# Mutational analysis of a nanobody designed against an Arm DNA-binding domain protein

Target, an Arm DNA-binding domain-containing protein from Enterobacteriaceae: MKLFRFSKVKIAELPTPEHGQVEYGDTEVNGLRVRVGSSGVKSFCISRKRNGKFIRATLGRFPDLSVDNARAIAMVLLGEVATTGINPNIAKRTNNKAM

Starting nanobody (VHH): DVQLVESGGGLVQPGGSLRLSCAASGFTSSLRIMGWFRQAPGKEREFIGAIVVSINIPYYAISERGRFTISRDNSKNTLYLQMNSLRPEDTAVYYCAATSSPFVTGREPGDYDYWGQGTLVTVSS

A model of the two together, with the target as the first chain:
């Protein structure tokens, strides 16, 4: 599986496979992926083994679900904390209702 | 123990809008995910979407796009489902659900510890 640092521009430029689907992994959040189907639909998903259990779910469609929000959801659902290079300010941005 | 009470269901015309509410009470401080499901007659309970409580960010079933919006009011412990451009196939009992369980995605009914009684939405001309 190819890995890159997710961004709106890079994901928008991903090639549409002729058949089936292709998954790419985020270098910032381990277990966060983007899946590109042959229809051109791009979806964020999570995939990770934890305590012998396989966690896999689709989070939402790109670009409706942003990279930042997909990362924030993935970090919470996978139980991952800021040891993967993710800036802890994600929680501050996502809680901006206090602003 | 957590209690969930849905409200806002009723009869609405096609093309109309409706906002469902889910009031959470009891021991709500440990909740991680709150979600909305629906069940049409003769069908299995279908995931609509959920919200990650700690970051207040929603996510949705892949099949739902642009018509439904989930939000949560922290000050009232209330989850909302805004439904727009309603169609007869949206007729169902709508359920609020919540869990404090770790390591679940919130997309399956079995992920949830607490359920409301449901509120009926009927979309009919």
């Amino acid at each position: 599986m190819k890995l890159f640092r997710f961004s709106k521009v890079k994901i928008a430029e991903l090639p549409t496979p002729e058949h089936g689907q292709v998954e790419y992994g985020d270098t910032e959040v381990n277990g966060l992926r983007v899946r590109v189907g042959s229809s051109g639909v791009k979806s964020f998903c999570i995939s990770r083994k934890r305590n012998g259990k396989f966690i896999r779910a689709t989070l939402g469609r790109f670009p409706d679900l942003s990279v930042d929000n997909a990362r924030a959801i993935a970090m919470v659902l996978l139980g991952e904390v800021a040891t993967t290079g993710i800036n802890p300010n994600i929680a501050k941005r996502t809680n901006n209702k206090a602003m | 123990d957590v209690q969930l009470v849905e409200s806002g269901g009723g009869l609405v015309q096609p093309g109309g809008s409706l906002r469902l509410s889910c009031a959470a009470s009891g021991f709500t401080s440990s909740l991680r995910i709150m979600g909305w499901f629906r069940q049409a007659p003769g069908k299995e309970r279908e995931f609509i979407g959920a919200i990650v409580v700690s970051i207040n960010i929603p996510y949705y079933a892949i099949s739902e796009r642009g018509r439904f919006t989930i939000s949560r009011d922290n000050s009232k412990n209330t989850l909302y489902l805004q439904m727009n451009s309603l169609r007869p196939e949206d007729t169902a009992v709508y359920y609020c659900a919540a869990t404090s369980s770790p390591f679940v995605t919130g997309r399956e009914p079995g992920d949830y510890d607490y359920w409301g009684q449901g509120t009926l939405v009927t979309v009919s001309s």

The site combines a largely hydrophobic helix face (target Asn69, Ala72, Ile73, Val76 and Leu77) with a strand surface, chiefly target Lys53 to Arg61. The binder's CDR1 and CDR2 loops meet the helix, while CDR3 and two framework residues meet the strand. Numbering is sequential along each chain and follows no antibody scheme.

All structures and outcomes here come from prediction rather than experiment. Each variant is made from and compared with the baseline, the best design so far, and every mutation is in the binder.

## Ile33Leu + Tyr59Arg

This variant scores far below the starting design and cannot be placed reliably on the target. Binder Ile33 originally rests against target Leu77, and binder Tyr59 against target Ile73. A charged arginine probably suits this nonpolar surface poorly, although the reshaped side chain at 33 may also matter.

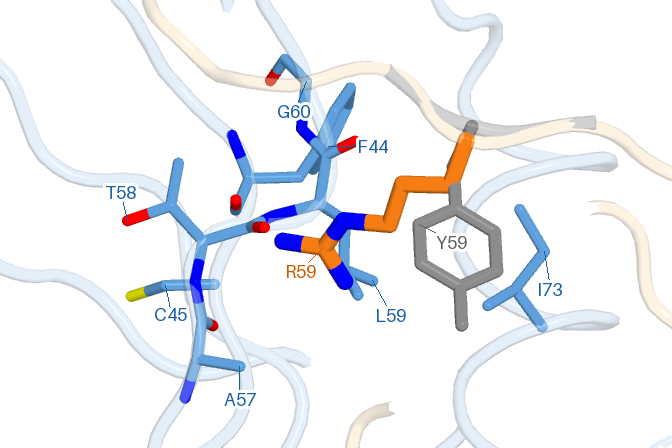
Tyr59Arg overlaid on the baseline pose near target Leu59 and Ile73, with the old side chain gray, the new one orange and target residues blue. These views use one predicted model apiece and draw its polar contacts as dashes; the description keeps to bonds found in a majority of the models.

## Tyr59Ile + Thr105Arg

The modelled interface deteriorates sharply, leaving no dependable binding mode. Isoleucine remains hydrophobic but lacks the broad ring that meets target Ile73, while arginine brings length and charge where threonine touches target Ala57. Either could spoil the fit.

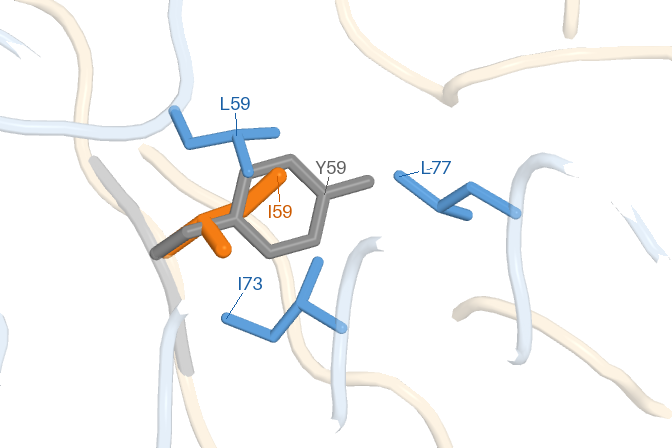
Tyr59Ile overlaid on the baseline pose beside target Leu59, Ile73 and Leu77.

## Arg32Gly + Ser54Pro

This pair is computed to be highly unfavorable, and the complex becomes uncertain. Glycine removes the side chain of binder Arg32, which hydrogen-bonds to the backbone of target Val76. Binder Ser54 only grazes target Val76 and Asn95, but proline could distort CDR2.

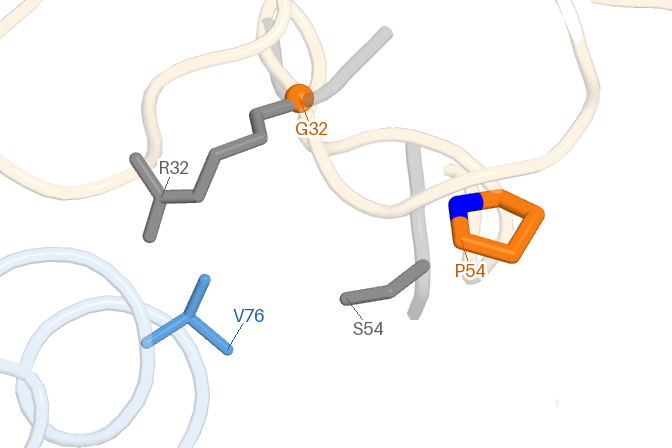
Ser54Pro and Arg32Gly overlaid on the baseline pose near target Val76.

## Ser30Asn + Val104Ser

The modelled interface improves, and Ser30Asn + Val104Ser becomes the baseline. Binder position 30 makes no consistent contact with either side chain, and position 104 only brushes target Leu77 before and after. These contacts do not explain the gain.

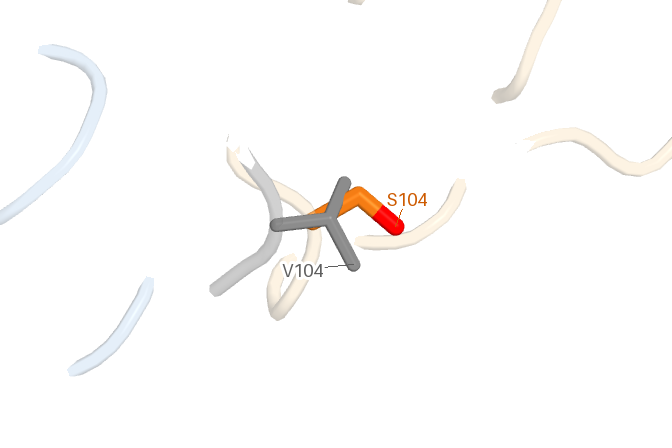
Val104Ser, with no target residue near enough to be drawn.

## Arg32Gln + Phe103Ser + Thr105Val

Against the new baseline, the modelled interaction gets much weaker and its geometry becomes unreliable. In that baseline, binder Arg32 only skims target Val76, binder Phe103 has no stable partner, and binder Thr105 lies against target Ala57. Valine keeps threonine's shape without its hydroxyl, but its effect cannot be separated from the other two.

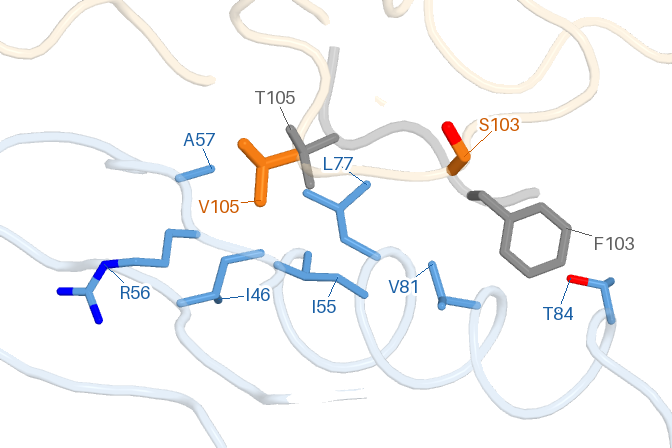
Thr105Val and Phe103Ser overlaid on the baseline pose near target Ile55, Ala57 and Leu77.

## Arg32Lys + Val52Tyr + Ile55Val

These mutations score far below the baseline, with no trustworthy placement. Binder Val52 and Ile55 both cover target Ile73 and Val76, and the latter also reaches target Ala72. Tyrosine may crowd this patch while the shorter valine underfills it; lysine preserves the charge at 32.

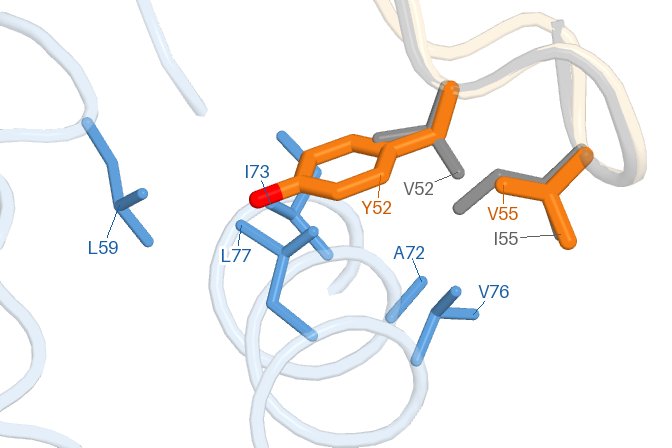
Val52Tyr and Ile55Val overlaid on the baseline pose against target Ala72, Ile73 and Val76.

## Pro58Ala + Tyr59Lys

A large deterioration of the modelled interface follows, and the binder's position is unresolved. Binder Tyr59 lies across target Leu59 and Ile73, a likely poor setting for lysine's charge. Binder Pro58 touches target Leu65 and Ile73 only lightly, though its rigidity may support the loop.

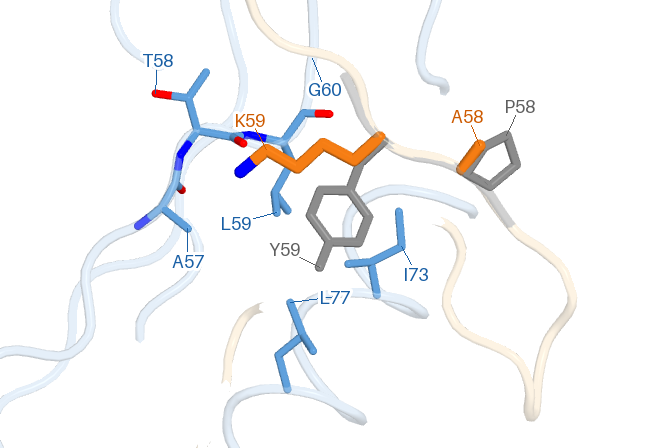
Tyr59Lys and Pro58Ala overlaid on the baseline pose near target Leu59 and Ile73.

## Arg32Lys + Thr105Tyr

This variant scores below the baseline. Binder position 32 trades a glancing contact with target Val76 for one with Leu77. Tyrosine at 105 keeps the contact with target Ala57 and adds target Ile55, so broader contact does not guarantee a better predicted interface. The cause of the loss is unclear.

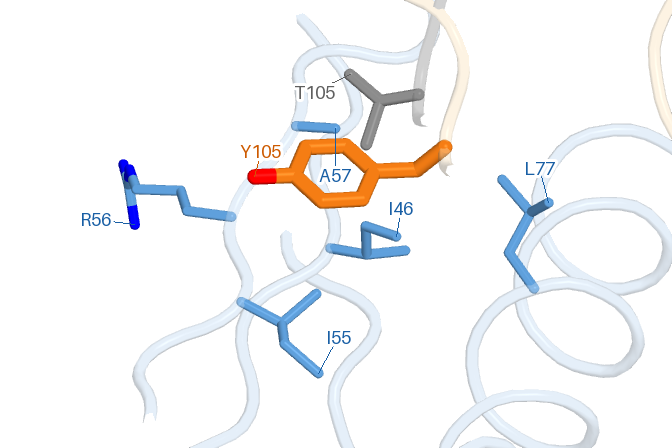
Thr105Tyr beside target Ile46, Ile55 and Ala57.

## Ile33Met + Pro58Phe + Pro102Val

The combination is computed to be very unfavorable and yields no well-defined complex. Flexible methionine replaces the isoleucine against target Leu77. Neither binder proline makes substantial contact, so any cost of replacing them may come through loop shape.

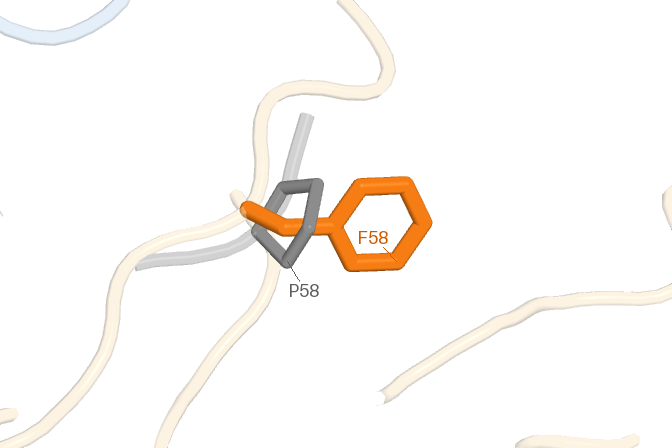
Pro58Phe overlaid on the baseline pose, with no target residue within drawing range.

## Val52Thr + Ile55Leu + Pro102Asn

The modelled interaction gets far weaker, with no settled orientation. Threonine puts a hydroxyl where valine meets target Ile73 and Val76, and leucine shifts the branching beside the same residues. Both could disturb nonpolar packing, although an indirect effect from binder position 102 remains possible.

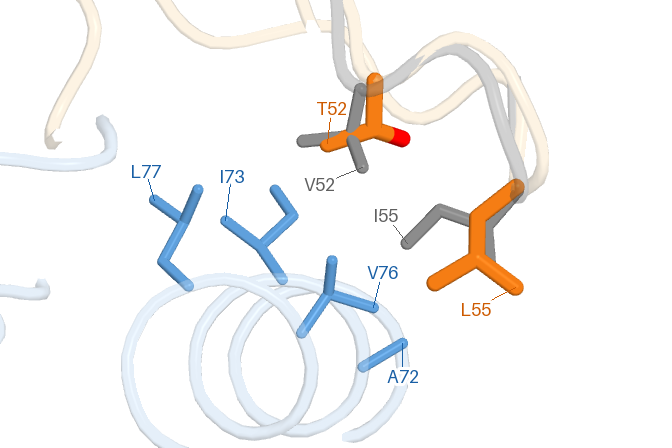
Ile55Leu and Val52Thr overlaid on the baseline pose against target Ala72, Ile73 and Val76.

## Arg32Tyr + Ile57Thr

This pair scores far below the baseline, and its contacts are uncertain. Binder Ile57 sits against target Asn69 and Ile73, where a smaller, more polar threonine would offer less hydrophobic surface. The loss of arginine near target Val76 may contribute.

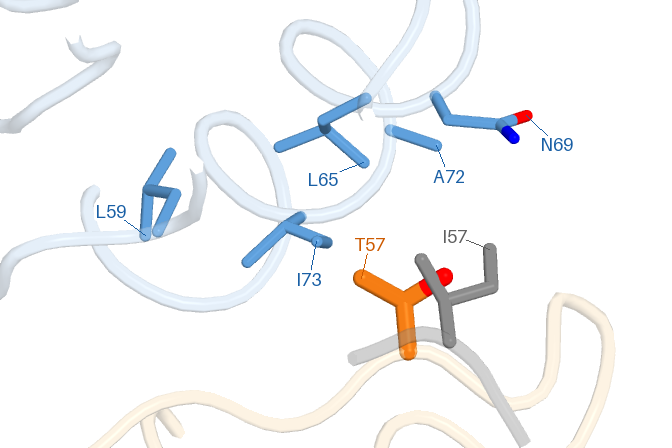
Ile57Thr near target Leu65, Asn69 and Ile73.

## Arg32Asp + Ile57Leu

The modelled interface deteriorates greatly, and no credible arrangement emerges. Aspartate reverses the charge at binder position 32, while leucine keeps hydrophobicity but alters the shape facing target Asn69 and Ile73. The result does not distinguish charge from shape.

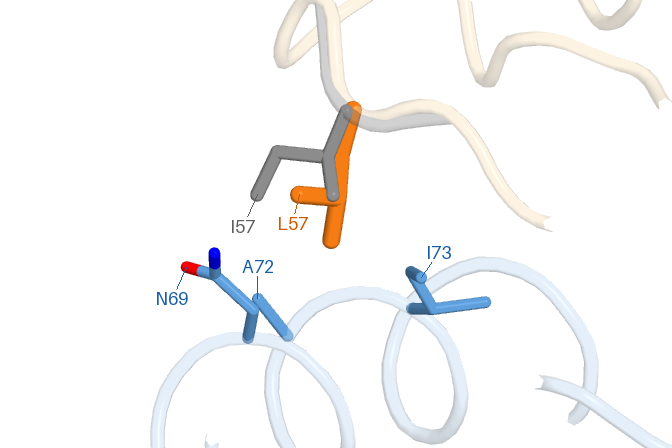
Ile57Leu overlaid on the baseline pose beside target Asn69, Ala72 and Ile73.

## Thr105Gly + Arg107Leu

Together these are computed to be strongly unfavorable, leaving the binding mode in doubt. Both original residues contact target Ala57, and binder Arg107 also lies against target Thr58 and hydrogen-bonds to its backbone. Glycine removes a contacting side chain, and leucine's side chain cannot form hydrogen bonds.

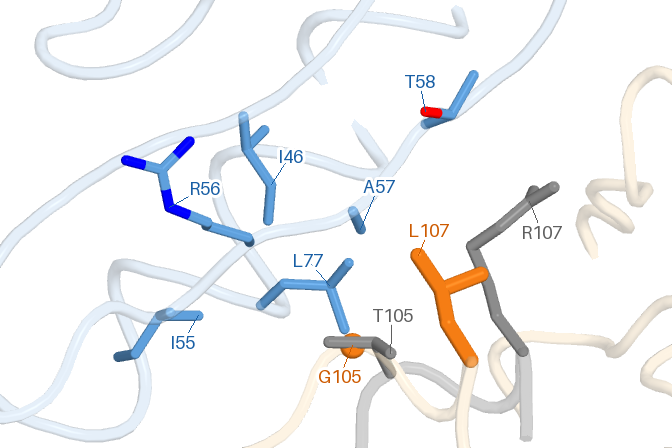
Arg107Leu and Thr105Gly near target Ile55, Ala57 and Thr58.

## Ile55Arg + Ser104Gly

The variant scores far below the baseline and lacks a reliable docked position. Arginine introduces charge where binder Ile55 covers target Ala72, Ile73 and Val76, a plausible mismatch. Glycine at 104 gives up only a faint contact with target Leu77 but may loosen CDR3.

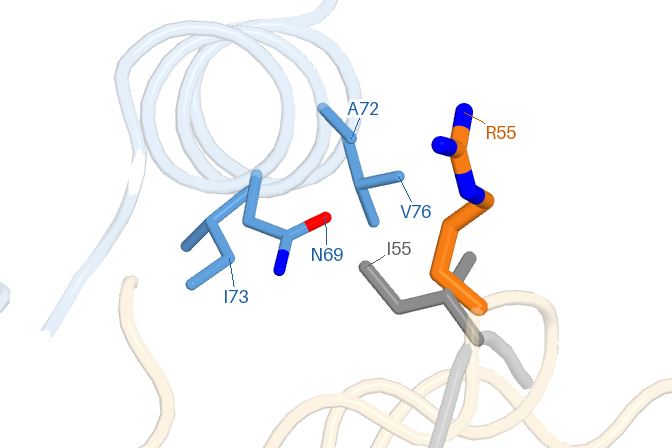
Ile55Arg facing target Ala72, Ile73 and Val76.

## Arg32Lys + Ile55Asn + Ile57Val

Here the modelled interaction gets much weaker, and new contacts cannot be assigned. Alongside the conservative change at 32, both CDR2 isoleucines around target Ile73 are replaced, one by a polar residue and one by a shorter one. Reduced hydrophobic coverage of the helix is a likely cause.

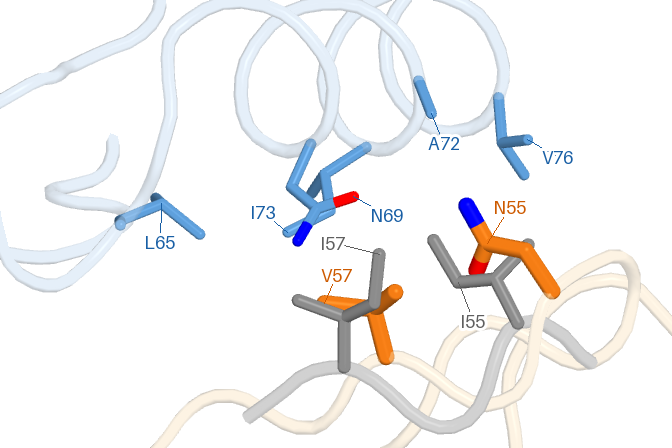
Ile55Asn and Ile57Val near target Asn69, Ile73 and Val76.

## Pro102Arg + Thr105Gly + Arg107Asn

The modelled interface improves greatly, and all three mutations enter the baseline. Binder Arg102 lightly touches target Ile55 and Leu77, where proline had no consistent partner. Binder Gly105 exchanges firm contact with target Ala57 for light contacts with Ile55, Arg56, Ala57 and Leu77. Binder Asn107 no longer presses against target Thr58 but keeps the hydrogen bond to its backbone and the contact with target Ala57.

Glycine at 105 also appears in the unfavorable Thr105Gly + Arg107Leu, so its presence does not ensure a gain. It may let CDR3 settle against the strand when position 107 stays polar, although Arg102 could also contribute.

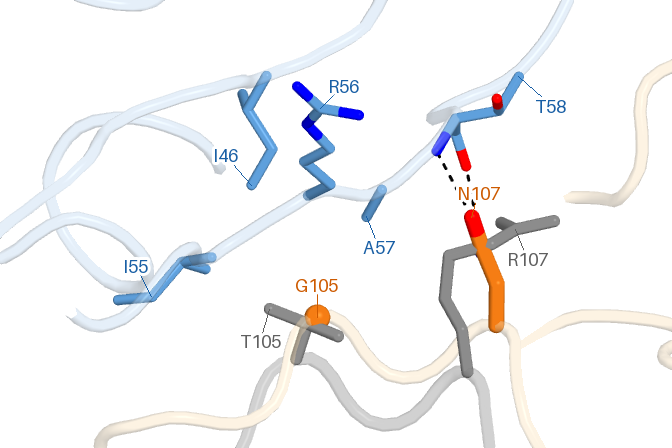
Thr105Gly and Arg107Asn along target Ile55, Arg56, Ala57 and Thr58.

## Asn30Ser + Gly105Val + Asn107Thr

This variant scores far below the updated baseline. Binder Val105 contacts target Ile46 and Ala57, while binder Thr107 keeps target Ala57 but loses the backbone hydrogen bond to target Thr58. Position 30 still has no stable contact. Elsewhere, binder Val52 loses target Leu77 and binder Phe103 loses target Lys53, suggesting that added bulk or the missing bond shifts the binder.

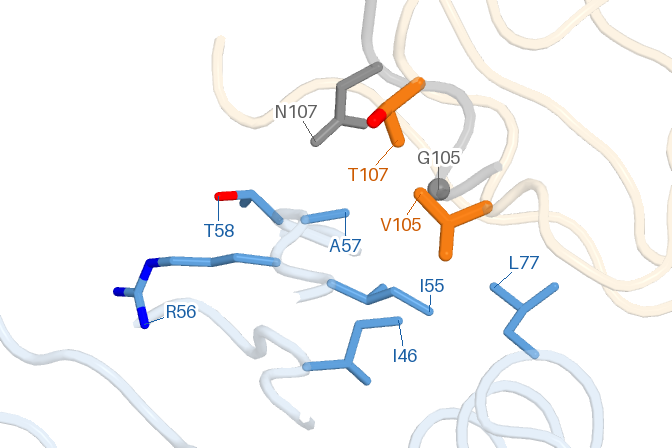
Gly105Val and Asn107Thr near target Ile46, Ala57 and Thr58.

## Ile57Asp + Tyr59Arg + Gly105Phe

The modelled interface deteriorates severely, with no convincing complex. Charged residues replace two binder side chains that flank target Ile73, and a large ring replaces glycine beside the strand. Both charge burial and crowding are plausible causes.

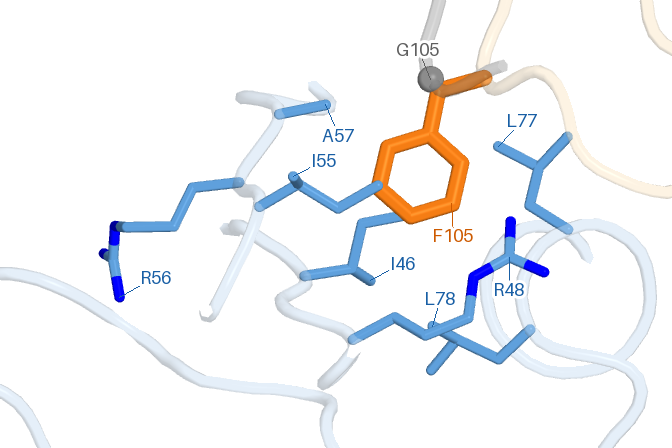
Gly105Phe near target Ile46, Ile55, Ala57 and Leu77.

## Final design

The best design carries Ser30Asn + Pro102Arg + Val104Ser + Thr105Gly + Arg107Asn. It scores far above the start, and its interface is predicted with confidence.

Final sequence: DVQLVESGGGLVQPGGSLRLSCAASGFTSNLRIMGWFRQAPGKEREFIGAIVVSINIPYYAISERGRFTISRDNSKNTLYLQMNSLRPEDTAVYYCAATSSRFSGGNEPGDYDYWGQGTLVTVSS

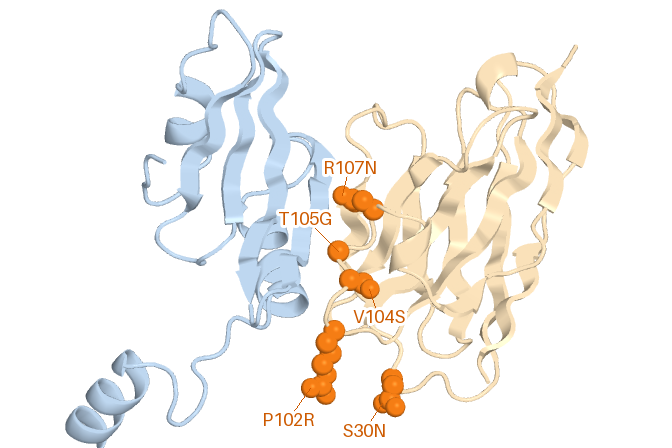
The final complex, with the target pale blue, the binder pale orange and side chains that differ from the start as orange spheres.

## What the predictions favor

On the helix, the predictions favor branched hydrophobic residues at binder Ile33, Val52, Ile55 and Ile57, with aromatic Tyr59, together covering target Ile73, Val76 and Leu77. At the margins, binder Arg32 hydrogen-bonds to the target Val76 backbone, and binder Phe103 meets target Lys53. Framework Ile62 contacts target Ser43 and Thr58 and makes a backbone hydrogen bond to target Arg61, which binder Arg65 touches despite their like charges. Neither framework position is tested.

On the strand, the predictions favor binder Arg102, Gly105 and Asn107 together: a minimal residue at 105 and a polar one at 107 that can hydrogen-bond to the target Thr58 backbone.

Because every variant combines mutations, rules for single positions remain inferences. The predictions argue against charge, polarity or reshaping in the helix-facing hydrophobic cluster, bulk at binder position 105, and any residue at 107 that gives up the hydrogen bond.